# A helical minibinder against ribosome-recycling factor

The starting design was a 72-residue minibinder that laid two helices against ribosome-recycling factor from Picosynechococcus sp.

Target sequence: MQLSELRENMQKTIEATQRSFNTLRTGRASASLLDRITVEYYGAETPLKSLASISTPDSSTIMIQPFDRGSLSDVERAISMSDLGLTPNNDGTNIRLNIPPLTKERRQELVKTAGKLAEEGKVALRNIRRDAIDDVRKQEKNSDISEDESRSLQDDIQKVTDEFTTKIDDLLKIKEKDIMTV

Starting design: SNGEVNANGETEEERRLREAMIRRMEGVMRRFQRIMRRRKERNGKVTERDKRIFRTMIRFHTSFLDLMDLLA

Structure prediction before any mutation:
Amino acid sequence: MQLSELRENMQKTIEATQRSFNTLRTGRASASLLDRITVEYYGAETPLKSLASISTPDSSTIMIQPFDRGSLSDVERAISMSDLGLTPNNDGTNIRLNIPPLTKERRQELVKTAGKLAEEGKVALRNIRRDAIDDVRKQEKNSDISEDESRSLQDDIQKVTDEFTTKIDDLLKIKEKDIMTV
Amino acid sequence: SNGEVNANGETEEERRLREAMIRRMEGVMRRFQRIMRRRKERNGKVTERDKRIFRTMIRFHTSFLDLMDLLA
């Protein structure tokens, strides 16, 4: 296995770990929370994002500004009937959703989960390292490379593994800060 | 900073242009809704042609948003 192939496989693990971190909801307002909301409009179930401007003026507020003011009550109803569990505040022009903050206990639970996901990523890196080391040792046993070449490759494999393990630690630190930021 | 790229290869200037395009499309959607409202007022009801026009615009808008996501 070339070192470039090793790096590519380990980079895929980094990306998978990042994707798993992105599944952890931090409780901050995001327009994506409304992606599944539809409103019947002109005879069709229509995505809310096609009927309104959706913005997040701060971390706890989603602002919904319908393009057609005549749809305001229909939009409000669709949000109320959804499984979001959020009460829309209709001011006659716009709808605001207040996103309750996560408790400290819930934030601490998410940090624990992020730690578990990071450890799973490190296990995957160690498995990739083990397979690469086994391949090098097989080449040495078959006399395809010298003992000196084998030792050098194993050292290089370990250095790359350490580099990517540090990347997971750095990603975890970023995610922990994100979770704990109110 | 305009020459720096993010993980997806998008510069800060490109991000600003993409976001400006999204805002312009919102203006298009507002004007479209105004057109549909005037048609309803003129016809006294939402016609089958109106429903076809509306569905076509929603398909267009959905494709536009998918494109913006690809650029991000």

All structures and binding outcomes here were computed, and none was measured.

On the binder's first helix, Glu26 hydrogen-bonded to target Ser53 and joined Met29 and Arg30 around target Phe67, while Gln33 hydrogen-bonded to target Tyr41. Binder Met36, Val46 and Asp50 gathered at target Tyr42. On the second helix, Phe54 nestled among target Tyr41, Tyr42, Thr46 and Leu51, and Ile58, His61 and Leu65 met target Thr46, Ser50 and Lys49, respectively. Each variant was built on the best design so far, called the reference, and compared with it.

## 1. E26K

The E26K variant's predicted engagement with the target faded sharply. Binder Glu26 had accepted a hydrogen bond from target Ser53, and with lysine the binder could no longer be placed reliably. Lysine reverses the charge and cannot accept that bond, which may explain the loss.

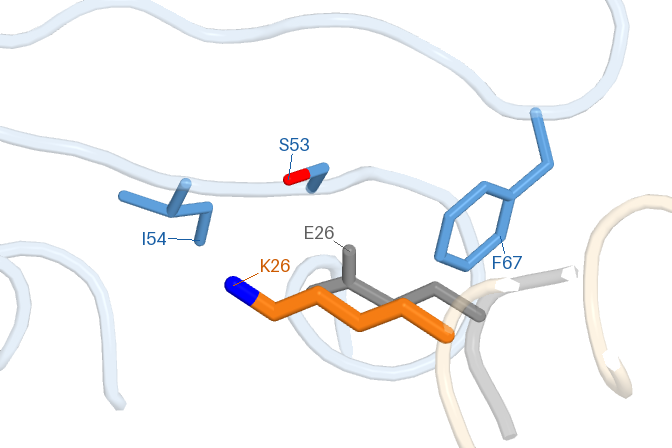
E26K, with the old side chain gray, the new one orange, and target Ser53, Ile54 and Phe67 blue. Here and below, any dashes link polar atoms that lie close in one sampled model; a bond that most other predictions lack is treated as absent in the text.

## 2. T62I

With T62I, the binder was predicted to bind more readily. On the second helix, Thr62 had only grazed target Ser50, whereas isoleucine rested on target Pro47, and binder Ile58 now reached Ser50 too. Proline's nonpolar ring probably suited the more hydrophobic neighbor. This variant became the reference.

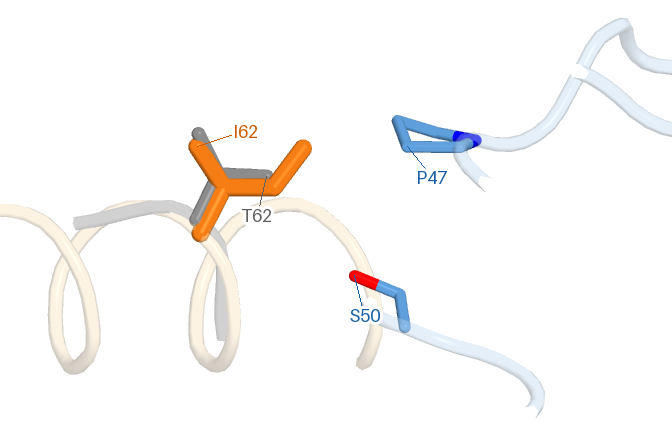
T62I beside target Pro47 and Ser50.

## 3. E26W and V46F

Adding E26W and V46F made modelled binding much weaker. Binder Glu26 had bonded to target Ser53, and Val46, in the loop, had touched target Tyr42. With two bulky rings in their place, no dependable pose emerged, and either swap could have been responsible.

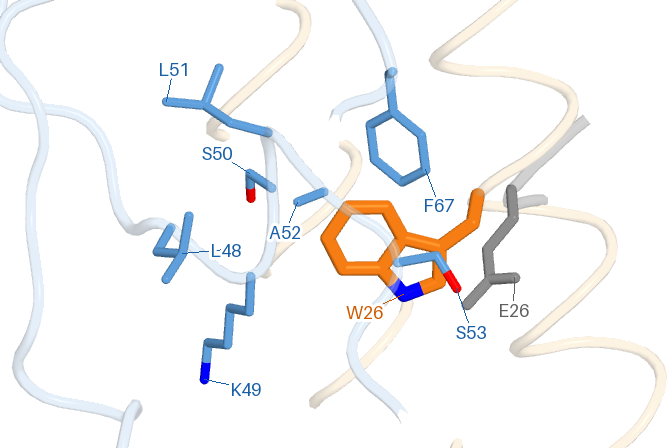
E26W, laid onto the earlier design's pose, near target Leu48 through Ser53 and Phe67.

## 4. H61I

Predicted affinity for the H61I variant dropped steeply. Isoleucine still touched target Ser50 but lacked histidine's hydrogen bond to it. A branched, wholly nonpolar side chain may have been a poor partner for that hydroxyl.

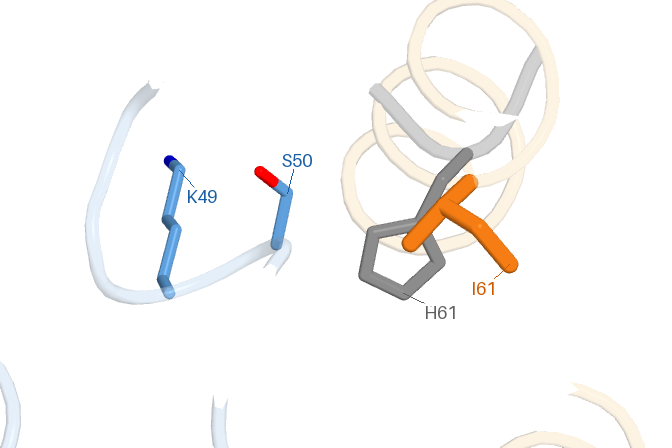
H61I beside target Lys49 and Ser50.

## 5. Q33H and I58E

With Q33H and I58E, computed engagement intensified. In the reference, binder Gln33 lay against target Phe67 and Asp68 but no longer bonded to Tyr41; histidine kept both contacts and restored the bond. Binder Glu58 held target Thr46 but let go of Ser50.

Nearby, binder His61 moved its hydrogen bond to the backbone of target Ser50 and touched Phe67, while binder Ile62 reached target Lys49. The two swaps could not be judged separately, and both were carried forward.

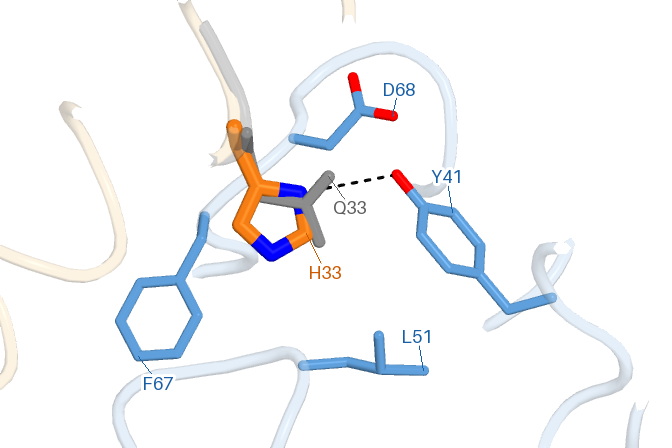
Q33H among target Tyr41, Leu51, Phe67 and Asp68.

## 6. R24E, H33F and E58I

Carrying R24E, H33F and E58I, the binder was expected to bind more readily. Binder Phe33 gave up the hydrogen bond to target Tyr41 but kept histidine's packing partners and added Leu51, plausibly a better fit for this largely hydrophobic patch. The restored Ile58 regained target Ser50, and position 24 made no lasting contact either way.

Binder Arg30 also bonded to the backbone of target Pro66, and binder His61 returned to its earlier bond with Ser50. No swap could take sole credit, and all three entered the reference.

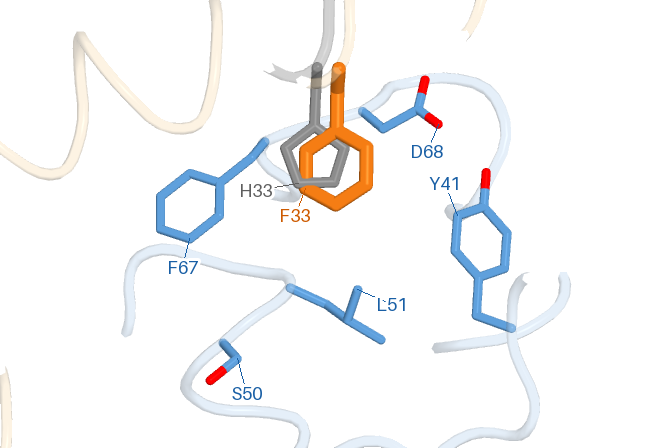
H33F among target Tyr41, Ser50, Leu51, Phe67 and Asp68.

## 7. F33M, K51D and I58A

Introducing F33M, K51D and I58A made predicted binding far weaker. Binder Met33 lost target Leu51 and Asp68, and Ala58 traded its packing on target Thr46 and Ser50 for a backbone hydrogen bond to Ser50. Binder position 51 only brushed target Tyr42 before and after. Binder Phe54 also slipped off target Thr46 and Leu51, so thinner central packing probably outweighed new contacts elsewhere.

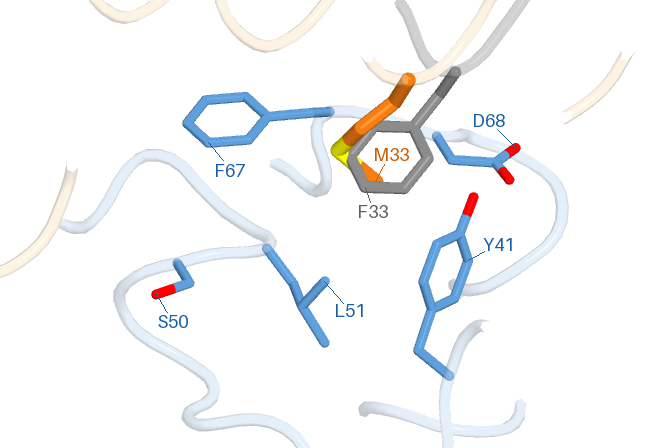
F33M among target Tyr41, Ser50, Leu51, Phe67 and Asp68.

## 8. M29I, D50Y and F54M

Computed affinity fell a long way with M29I, D50Y and F54M. Binder Ile29 still met target Phe67, and Tyr50 stayed at the fringe of target Tyr42. Binder Met54, however, lost target Thr46 and Leu51, while Phe33 came away from target Tyr41 and Leu51. Removal of the Phe54 ring was a plausible cause, though not isolated here.

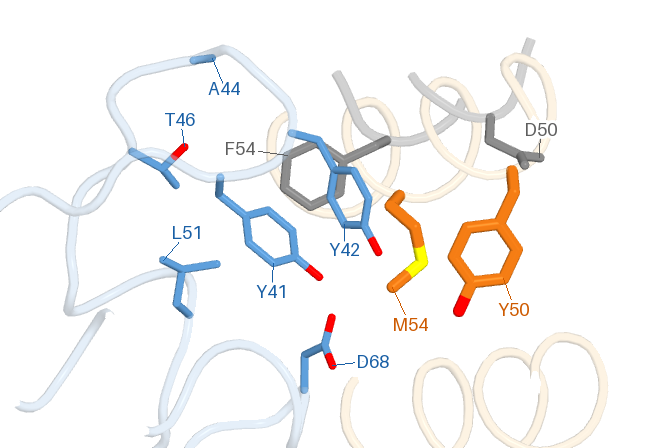
F54M and D50Y near target Tyr41, Tyr42, Thr46 and Leu51.

## 9. D50Y

With D50Y alone, modelled engagement faded. Tyrosine, like aspartate, merely skimmed target Tyr42, so the contacts did not explain the decline. It was smaller than in the previous variant, suggesting that M29I, F54M or both had done further harm there.

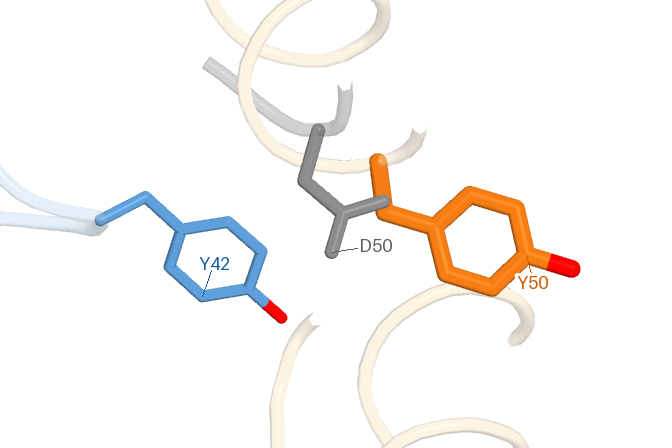
D50Y beside target Tyr42.

## 10. R37A, I58K and L65K

Given R37A, I58K and L65K, the binder was predicted to bind much less readily. Alanine erased the salt bridge from binder Arg37 to target Asp68, though it also removed a like charge near target Arg69. Binder Lys58 kept target Thr46 and bonded to the Glu45 backbone but left Ser50. Binder Lys65 hardly reached target Lys49, perhaps through charge repulsion. Any of these losses could have contributed.

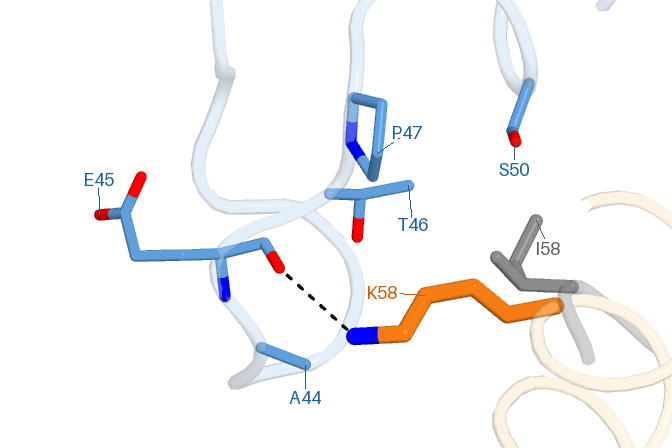
I58K near target Ala44, Glu45, Thr46, Pro47 and Ser50.

## 11. L65E

Adding L65E made expected binding much weaker. Binder Leu65 had leaned on target Lys49, but glutamate found no stable partner despite its complementary charge. Binder His61 lost target Ser50, and Arg30 lost its bond to target Pro66; new contacts elsewhere did not compensate. Leucine had probably been using the hydrocarbon stretch of the lysine.

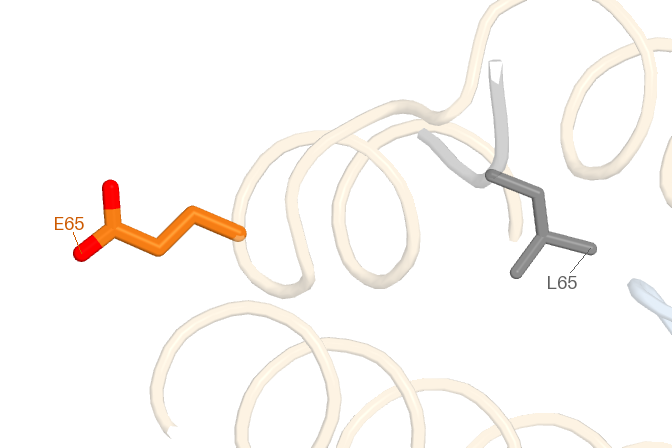
L65E, with the old binder laid onto the new pose and no target residue close enough to draw.

## 12. H61S and I62L

Predicted affinity with H61S and I62L stayed about the same. Binder Ser61 lost the hydrogen bond and most of the contact with target Ser50, while Leu62 spread across target Pro47, Lys49 and Ser50. The wider packing may have offset that loss. The reference was unchanged.

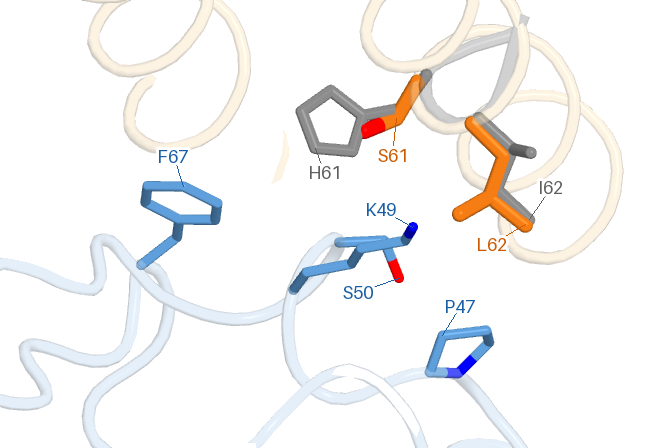
I62L and H61S near target Pro47, Lys49, Ser50 and Phe67.

## 13. F54Y and H61Y

With F54Y and H61Y, computed engagement remained roughly steady. Binder Tyr54 kept all of phenylalanine's partners and added a hydrogen bond to target Thr46. Binder Tyr61 lay against target Ser50 and Phe67 without histidine's hydrogen bond, again suggesting that this bond was dispensable in some settings. Neither swap was kept.

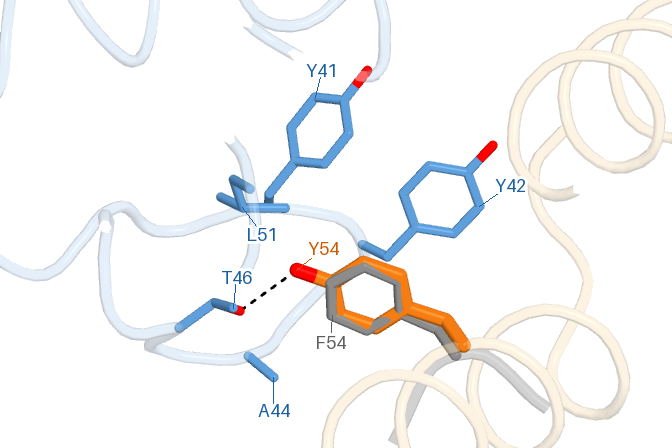
F54Y among target Tyr41, Tyr42, Ala44, Thr46 and Leu51.

## 14. F54L

With F54L, the binder was modelled to bind far less readily. Leucine retained target Tyr42 but lost Tyr41, Thr46 and Leu51. Taken with the methionine and tyrosine variants, this suggested that spanning the patch required an aromatic ring.

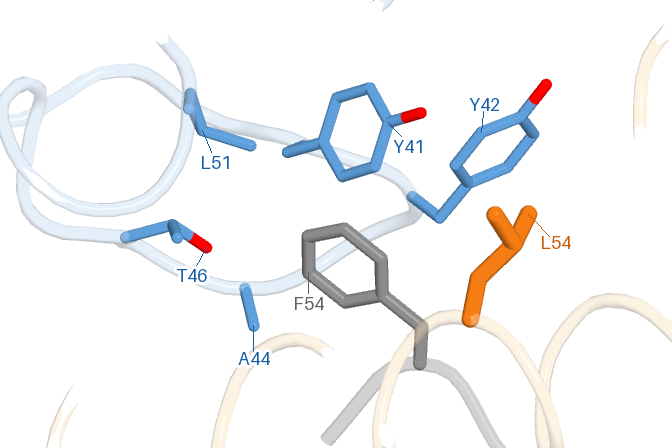
F54L among target Tyr41, Tyr42, Ala44, Thr46 and Leu51.

## 15. E26I and R37V

Adding E26I and R37V made predicted binding much weaker. These nonpolar side chains could supply neither the hydrogen bond to target Ser53 nor the salt bridge to target Asp68, and the binder's placement became uncertain. Every variant lacking Glu26 shared that problem, although only E26K tested the position alone.

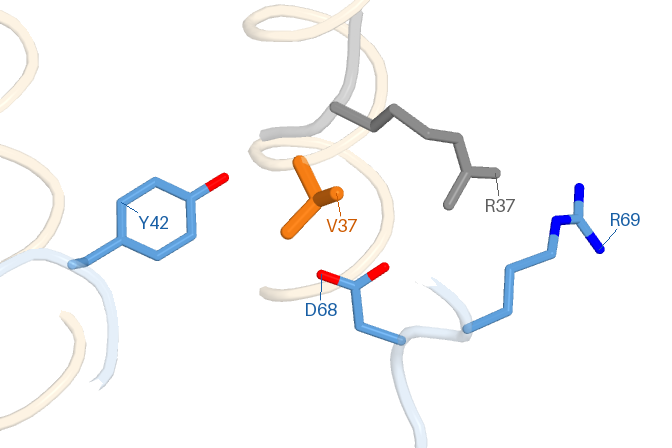
R37V, laid onto the earlier design's pose, near target Tyr42, Asp68 and Arg69.

## The best design and what the target wants

Variant 6 was the best overall, with far better predicted binding than the start and a confidently modelled interface. Its net changes were R24E, Q33F and T62I.

Final design: SNGEVNANGETEEERRLREAMIREMEGVMRRFFRIMRRRKERNGKVTERDKRIFRTMIRFHISFLDLMDLLA

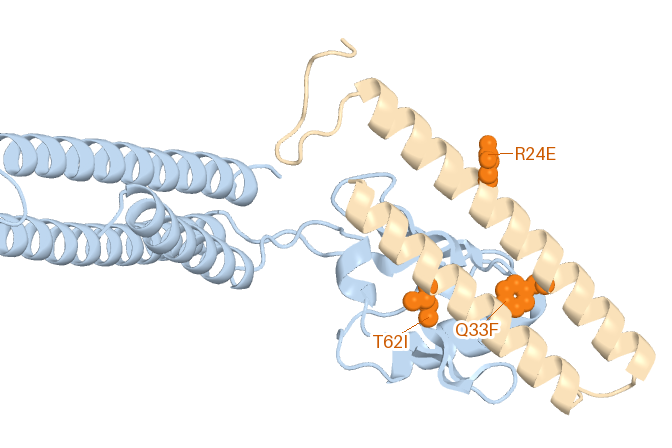
The final complex, with the target pale blue, the binder pale orange and side chains that differ from the start as orange spheres.

The predictions favored an aromatic center, with binder Phe33 against target Tyr41, Leu51 and Phe67, and phenylalanine or possibly tyrosine at binder position 54 spanning target Tyr41, Tyr42, Thr46 and Leu51. Beside it, they favored aliphatic side chains at binder positions 58, 62 and 65, covering target Thr46, Pro47 and Lys49, though glutamate at 58 appeared in one improved variant.

Around this packing, the preferred design kept binder Glu26 bonded to target Ser53, Arg30 to the backbone of target Pro66, and Arg37 to target Asp68. Binder position 61, facing target Ser50, seemed to need some polar character: histidine served, as did serine or tyrosine alongside a second swap. The predictions argued against replacing binder Glu26, removing the ring at 54, putting a charge at 65, or placing isoleucine at 61 or tyrosine at 50.